A lysine on a helix of the RNA-binding S4 domain-containing protein marked the site on this target, which also included a hydrophobic patch and a glycine-rich stretch. The binder was an antibody Fv, varied one substitution at a time. All structures and outcomes described here were computed rather than measured, and real binding may differ.

Target sequence: MQYLEFDLDGDYIELNQLLKLAGIADSGGQGKAIVASGAVSVDGMQELRKTAKIRPGQLVQLDGVEIRVLAWNPDAEPDA

Starting antibody: VH: QITLKESGPTLVKPTQTLTLTCTVSGFPLRDYVIHWIRQPPGKALEWLGVILLLGRTKYNAAFMSRLTITKDNSKNQVVLTMNNMDPVDTATYYCAREIPYEDVLDYWGQGTLVTVSS VL: DIQMTQSPSSLSASVGDRVTITCKASQDVDDELAWYQQKPGKAPKLLIYDATSRNTGVPDRFSGSGYGTDFTFTISSLQPEDIATYFCQQYWALPFTFGQGTKLEIK

The predicted pose of the binder on its target:
């Protein structure tokens, strides 16, 4: 099981693009194909909408991978 | 002002290694995905490869045995290295950036013509 | 690799004419298709992405349509500054591939 965190700069990211940027898909188009196959769940529910809007706080899951989407905060201090 | 500029040698002999540098300004390289594309004279553009935000690369299978893309975010530079150049590799080489969260290329460099001949 | 076949390879038209260029993909690419304009000695400029969406700052005389394998790029009323070569590009799958281009000239 691989656990990934994605820091989102903006209001949302489309699901196919999230899969590309997380390294799961080779492209946004490949991401669409993966979603359409039924392999992806968002917040525990199967998601078939290829470009579903994913927002901070949501959890994206597929076999062997979990992606937690977080709000990107440029002012956040690292733990001392 | 957003710019990308390719630099490096314009003449390379067969079998030599080509090294091209894409220098970007007007945006932080660490936040953008950069591609390399070439255009042989009179022919269609050919996609060479991409370097993603965290440094992972993907290459066109036709070139992957001789192609390396690296980057240095602190220098705003992306480097293309292509081994074993051949006259058929004569082309204008471009770097280009993606629109954030898209696969499309909104800003391209001017390109640099690289001629491979004896 | 997905082959992109563009037609015509060259086109001559008068200012004010409607210009149509087509692009065919060798397999279904959904709406993952872009159109670029390239003037001599210059870098390509993105005009249309996702088959139909105009990029920022692109005049509304430029439009795209299509889905799957058959795509059309249209200039509704040709202007003198539109002299260029136009390319389609698919980004459904790696390697990204481009049409061979249509050279547009004005009579």
């Amino acid at each position: 099981m691989q656990y990934l965190e994605f820091d989102l700069d903006g209001d949302y990211i489309e699901l196919n693009q999230l899969l590309k940027l997380a390294g799961i898909a080779d492209s946004g188009g490949q991401g669409k194909a993966i979603v359409a196959s039924g392999a992806v769940s968002v917040d525990g529910m199967q998601e078939l909408r290829k470009t579903a809007k994913i927002r901070p706080g949501q959890l994206v899951q597929l076999d062997g991978v979990e992606i937690r989407v977080l709000a990107w905060n440029p002012d956040a201090e690292p733990d001392a | 002002q957003i710019t990308l500029k390719e630099s490096g040698p314009t003449l390379v002999k067969p079998t030599q290694t080509l090294t091209l540098t894409c220098t970007v300004s007007g945006f932080p390289l660490r936040d953008y995905v950069i591609h390399w594309i070439r255009q042989p004279p009179g022919k269609a553009l050919e996609w060479l490869g991409v370097i993603l935000l965290l440094g992972r690369t993907k290459y066109n299978a036709a070139f992957m045995s001789r192609l390396t893309i690296t980057k240095d975010n602190s220098k705003n530079q992306v480097v293309l290295t292509m081994n074993n150049m051949d006259p058929v590799d004569t082309a204008t080489y471009y770097c280009a950036r993606e629109i954030p969260y898209e696969d499309v290329l909104d800003y391209w460099g001017q390109g640099t013509l690289v001629t491979v001949s004896s | 690799d997905i082959q992109m076949t563009q037609s015509p390879s060259s086109l001559s038209a008068s200012v004010g004419d409607r210009v149509t260029i087509t692009c065919k993909a060798s397999q279904d690419v959904d709406d993952e298709l872009a159109w670029y304009q390239q003037k001599p000695g210059k870098a390509p400029k993105l005009l249309i992405y996702d088959a139909t969406s105009r990029n920022t700052g692109v005049p509304d005389r430029f439009s795209g349509s299509g889905y799957g394998t058959d795509f059309t790029f249209t200039i509704s009323s040709l202007q003198p500054e539109d002299i260029a070569t136009y390319f389609c590009q698919q980004y459904w799958a790696l390697p990204f591939t481009f049409g061979q281009g249509t050279k547009l000239e004005i009579k």

Numbering ran sequentially along each chain, not by an antibody scheme. In the starting model, that lysine, target Lys20, formed salt bridges with heavy Glu98 and Asp103. Heavy Tyr101 lay on the hydrophobic patch, light Trp92 covered the region around target Gly29, and light Asp30, Asp31 and Glu32 paired with target Lys32. Each candidate was compared with the parent sequence, the best design at that point.

The first candidate carried heavy Asp103Tyr in CDR-H3. The aspartate had paired with target Lys20 and hydrogen-bonded to target Gln17 and the Gly28 backbone. It was predicted to bind far worse with tyrosine, and the parent sequence was kept. The antibody could not be placed reliably, perhaps because a bulky, neutral ring could not replace a compact charge in this polar spot.

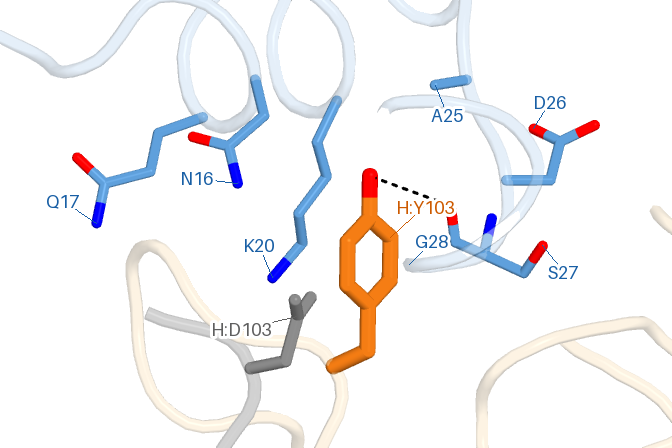
Heavy Asp103Tyr near target Gln17, Lys20 and Gly28, with the old side chain gray, the new one orange and target residues blue. The close-ups each come from a single predicted structure, whose polar contacts are dashed; the description keeps to bonds found in a majority of the models.

Heavy Pro100His changed a CDR-H3 residue that had no consistent contact with the target. This candidate was predicted to bind better and became the parent sequence. The histidine rested against target Asp9, and heavy Leu53 gained contact with target Leu21. A longer, polar side chain probably suited the acidic loop residue, although removing proline may also have let CDR-H3 settle differently.

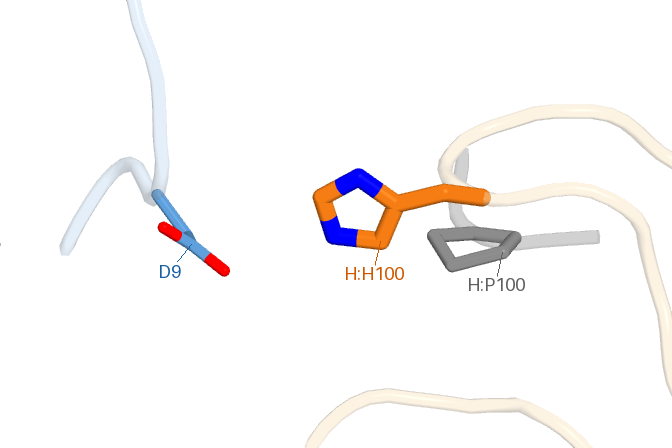
Heavy Pro100His beside target Asp9.

Heavy Tyr101Lys replaced the neighboring ring, which had lain against target Phe6, Ile13 and Leu21 and hydrogen-bonded to the target backbone at Asp9. Predicted binding was far worse. The lysine made only a hydrogen bond to the backbone of target Tyr12, suggesting that a flexible, charged chain was poor cover for the hydrophobic patch.

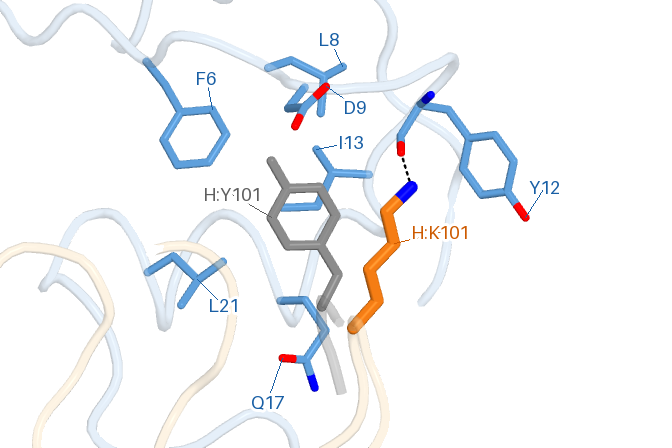
Heavy Tyr101Lys with target Phe6, Asp9, Tyr12, Ile13 and Leu21.

In heavy His100Thr, the histidine touching target Asp9 gave way to a shorter, branched residue. The candidate was predicted to bind worse, so histidine stayed. Like proline, threonine made no lasting target contact, which suggested that reaching Asp9 mattered more than simply removing proline.

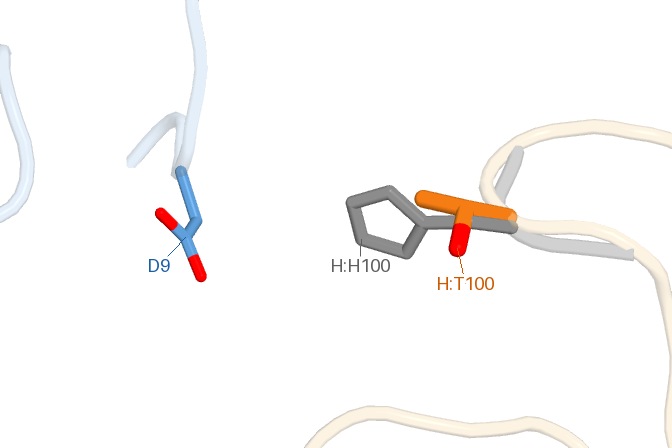
Heavy His100Thr beside target Asp9.

Heavy Leu52Tyr enlarged a CDR-H2 residue that had only grazed target Lys20. The model predicted better binding, and the substitution joined heavy Pro100His in the parent sequence. The tyrosine lay against target Lys20 and Asp26 and hydrogen-bonded to the Asp26 backbone, while the backbone of heavy Glu102 gained a bond to Lys20. Its reach and hydroxyl apparently outweighed losses elsewhere, including the bond from heavy Arg56 to the backbone of target Gly23.

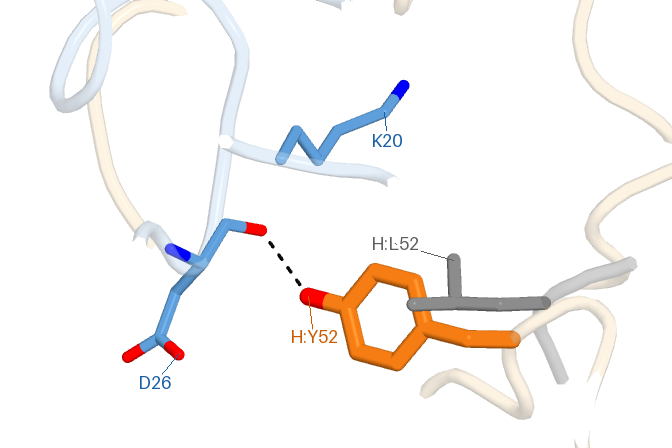
Heavy Leu52Tyr with target Lys20 and Asp26.

Light Trp92Asp altered CDR-L3, where the tryptophan had covered target Gly29 and Lys32 while its backbone hydrogen-bonded to target Ser27 and Gln30. This candidate was predicted to bind far worse. The aspartate held no stable contact and the antibody shifted, with heavy Arg30 pairing with target Glu5 and Asp7 and heavy Tyr101 leaving target Phe6 and Leu21. Glycine leaves backbone exposed to a flat ring, and a small acid probably could not use that surface.

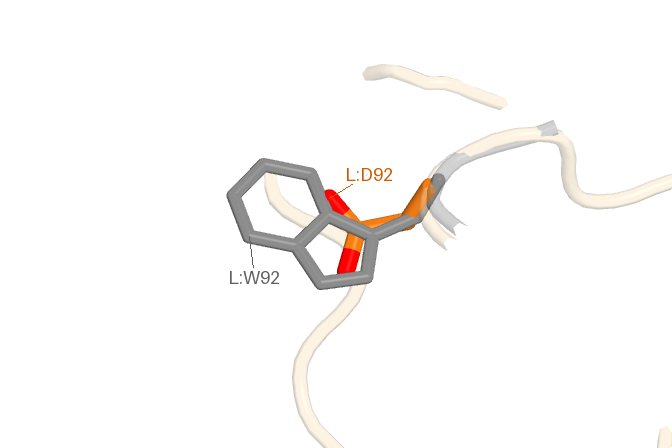
Light Trp92Asp, with the parent antibody laid onto the candidate's pose.

Light Trp92Tyr put a different aromatic residue in place of the indole over target Gly29 and Lys32. Binding was again predicted to be far worse. Tyrosine kept the contact with Gly29 and the backbone bond to target Ser27, but lost those with target Lys32 and Gln30. Light Ala93 also left Gln30. The breadth of the indole therefore seemed to matter beyond aromatic character alone.

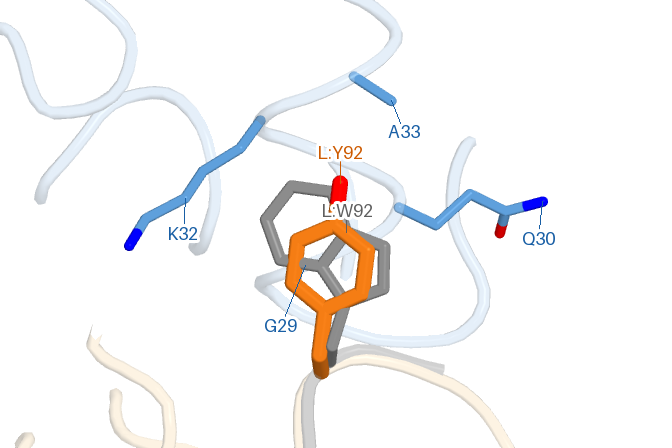
Light Trp92Tyr with target Gly29, Gln30, Lys32 and Ala33.

Heavy Asp103Asn exchanged the acid that engaged target Gln17, Lys20 and Gly28 for an amide of similar size. The prediction was for far worse binding. Asparagine still touched Lys20, but the salt bridge and hydrogen bonds disappeared and the antibody moved, breaking the bond from heavy Tyr52 to target Asp26. Together with the tyrosine result at this position, this pointed to a need for negative charge.

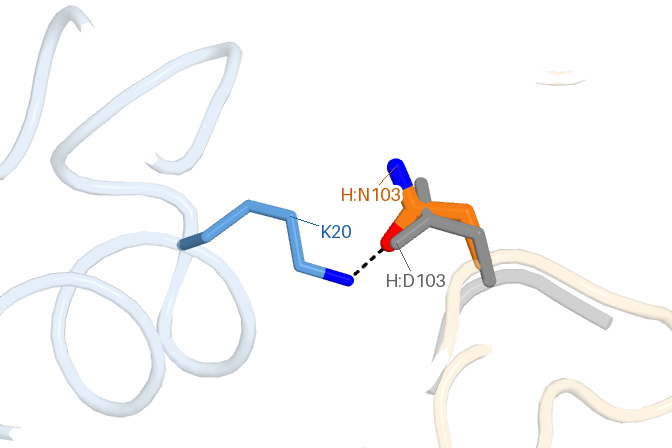
Heavy Asp103Asn near target Lys20, with the parent antibody laid onto the candidate's pose.

Heavy Glu98Trp replaced the other CDR-H3 acid paired with target Lys20. This candidate, too, was predicted to bind far worse. The tryptophan lay against target Lys20 and Leu21, but the antibody adopted a different pose. Nonpolar contact apparently could not substitute for a charge pair that helped to orient the loop.

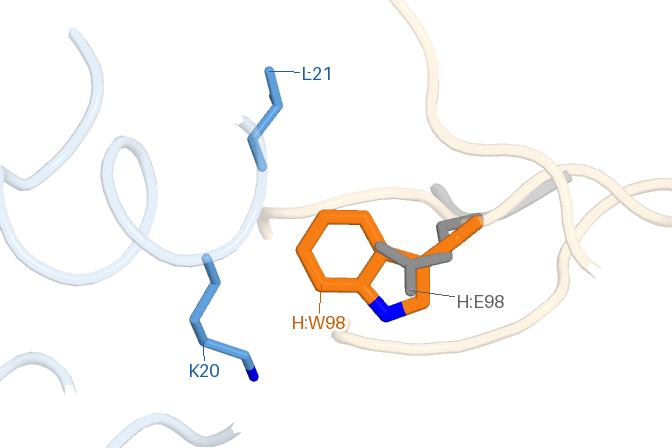
Heavy Glu98Trp near target Lys20 and Leu21, with the parent antibody laid onto the candidate's pose.

Heavy Tyr101Phe removed the hydroxyl from a residue that had contacted target Phe6, Leu8, Ile13 and Leu21 and bonded to the Asp9 backbone. Small as the change was, the candidate was predicted to bind far worse. Phenylalanine retained those hydrophobic contacts but not the hydrogen bond, implying that the hydroxyl was an important anchor.

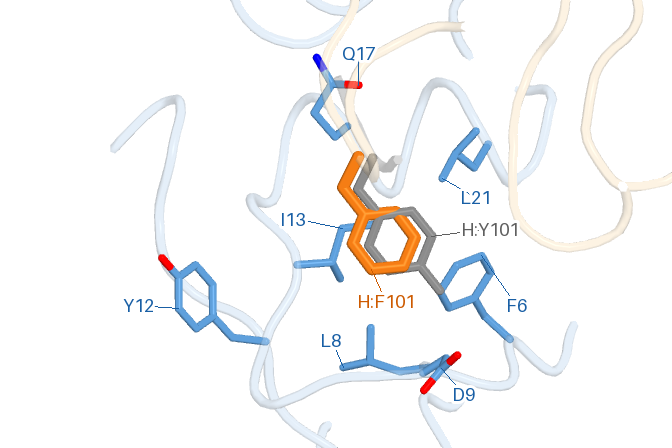
Heavy Tyr101Phe with target Phe6, Leu8, Asp9, Ile13 and Leu21.

Light Trp92His exchanged the indole on target Gly29 and Lys32 for an imidazole. Far worse binding was predicted. No dependable pose emerged from which to read contacts, but the result was consistent with a need for a large ring here.

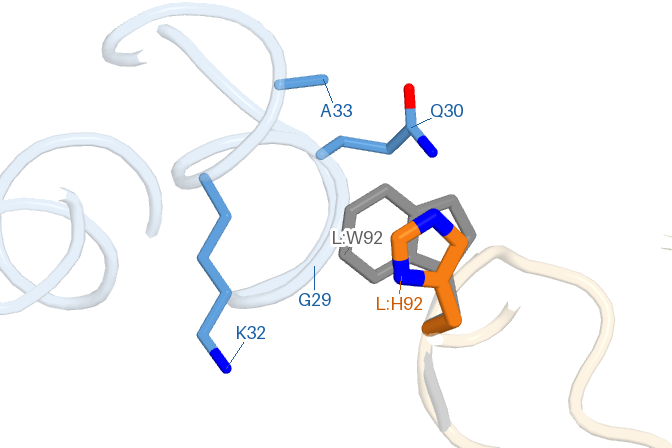
Light Trp92His laid onto the parent's pose, with target Gly29, Gln30, Lys32 and Ala33.

Light Leu94Ile moved the branch point of a CDR-L3 side chain that had rested against target Asp26. The candidate was predicted to bind far worse. Isoleucine still touched Asp26, while light Asp30 lost its salt bridge to target Lys32 and light Trp92 gained a backbone hydrogen bond to target Gln30. These contacts did not readily explain so large an effect.

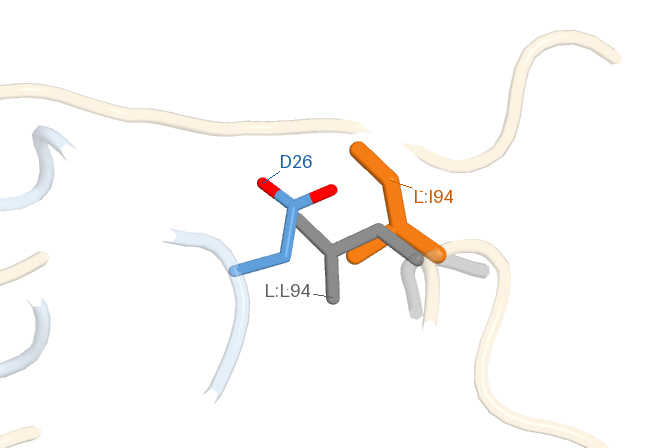
Light Leu94Ile near target Asp26, with the parent antibody laid onto the candidate's pose.

Light Leu94Ser replaced the same leucine at target Asp26 with a small, polar residue. Predicted binding was far worse here as well, and the antibody's placement was uncertain. Taken with isoleucine, this suggested that both the bulk and the shape of leucine mattered.

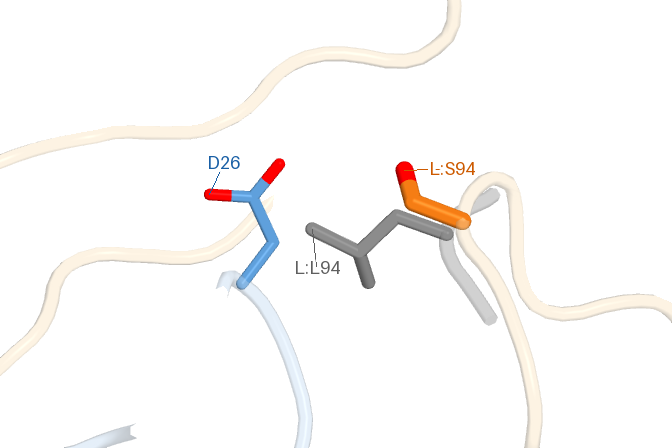
Light Leu94Ser laid onto the parent's pose, with target Asp26.

Heavy Tyr101Asn put a short amide in place of the ring that spanned the hydrophobic patch and bonded to target Asp9. The resulting antibody was predicted to bind far worse. Asparagine only brushed target Ile13, Glu14 and Gln17, and heavy Glu102 lost its backbone bond to target Lys20. A polar group without the ring's reach and surface was apparently insufficient.

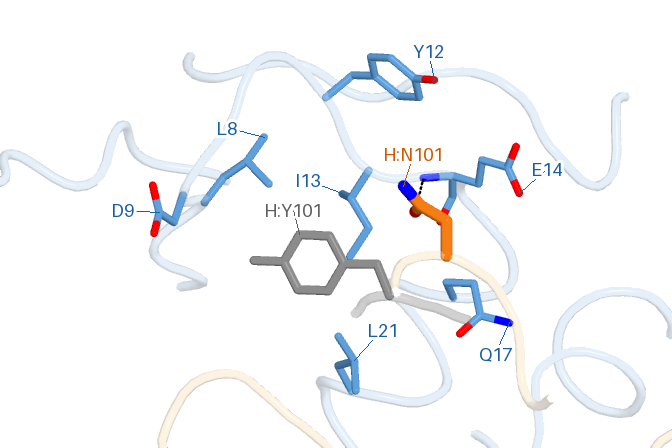
Heavy Tyr101Asn with target Asp9, Ile13, Glu14, Gln17 and Leu21.

Heavy Arg56Ser shortened a CDR-H2 residue that, in the parent sequence, formed a salt bridge with target Asp26 and hydrogen bonds to the target backbone at Lys20 and Ala25. The model predicted far worse binding. Serine made no persistent contact, presumably lacking both the length to reach that backbone and the charge to pair with Asp26.

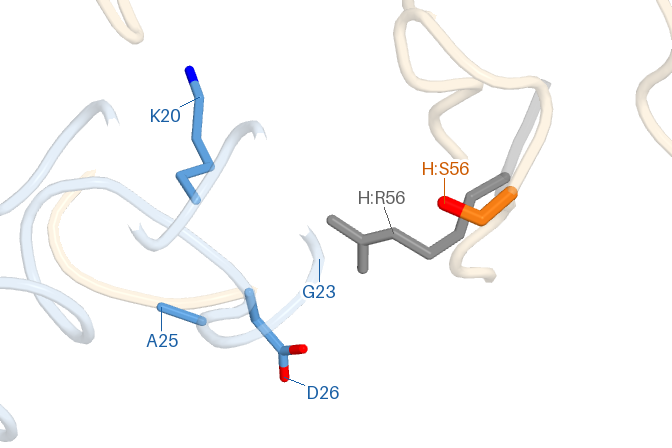
Heavy Arg56Ser with target Lys20, Gly23, Ala25 and Asp26.

Heavy Glu102Ser changed a CDR-H3 residue whose side chain had sat near target Glu14 and whose backbone had bonded to target Lys20. This candidate was predicted to bind better and was carried forward. Serine kept that backbone bond and added another to target Gln17. A small, neutral residue probably relieved the repulsion between the glutamates and let the loop sit more closely.

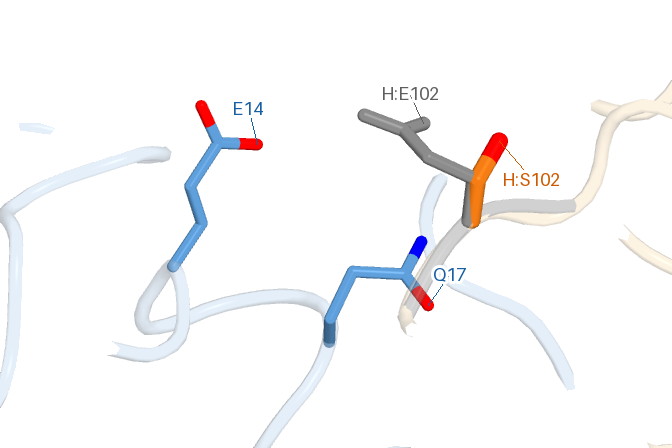
Heavy Glu102Ser with target Glu14 and Gln17.

The best design overall was heavy Leu52Tyr/Pro100His/Glu102Ser, with the light chain unchanged. It was predicted to bind far better than the starting antibody, and its interface was modelled with confidence.

Final antibody: VH: QITLKESGPTLVKPTQTLTLTCTVSGFPLRDYVIHWIRQPPGKALEWLGVIYLLGRTKYNAAFMSRLTITKDNSKNQVVLTMNNMDPVDTATYYCAREIHYSDVLDYWGQGTLVTVSS VL: DIQMTQSPSSLSASVGDRVTITCKASQDVDDELAWYQQKPGKAPKLLIYDATSRNTGVPDRFSGSGYGTDFTFTISSLQPEDIATYFCQQYWALPFTFGQGTKLEIK

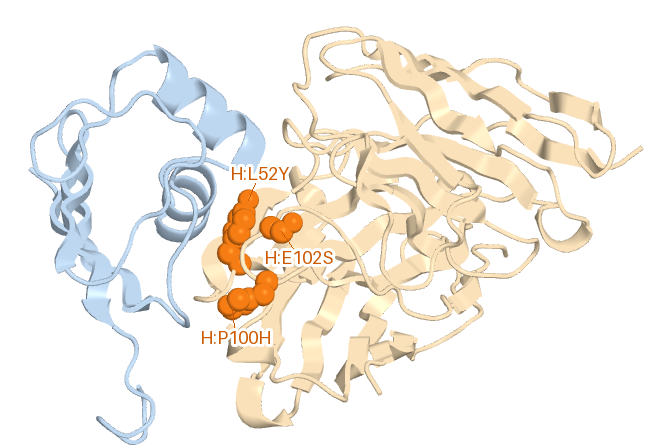
The final complex, with the target pale blue, the antibody pale orange and the side chains of heavy Leu52Tyr/Pro100His/Glu102Ser as orange spheres.

Overall, the predictions favored a binder that matched the target's charges locally. Target Lys20 called for acids at heavy 98 and 103, whereas neutral serine was preferred at heavy 102, near target Glu14. Target Asp26 paired with the long, basic heavy Arg56 and Lys58, and target Lys32 with the acids at light 30 to 32, although among these only Arg56 was varied.

The predictions also favored particular shapes: tyrosine at heavy 101 to cover the hydrophobic patch and bond to the target backbone, tyrosine at heavy 52 to reach target Lys20 and Asp26, tryptophan at light 92 over target Gly29 and Lys32, and leucine at light 94 against Asp26. Histidine was preferred at heavy 100, though its contact with target Asp9 did not persist in the final model. The changes to avoid were neutralizing the partners of Lys20, placing an acid beside Glu14, shortening heavy Arg56, and treating close chemical relatives as interchangeable at heavy 101 and 103 or light 92 and 94.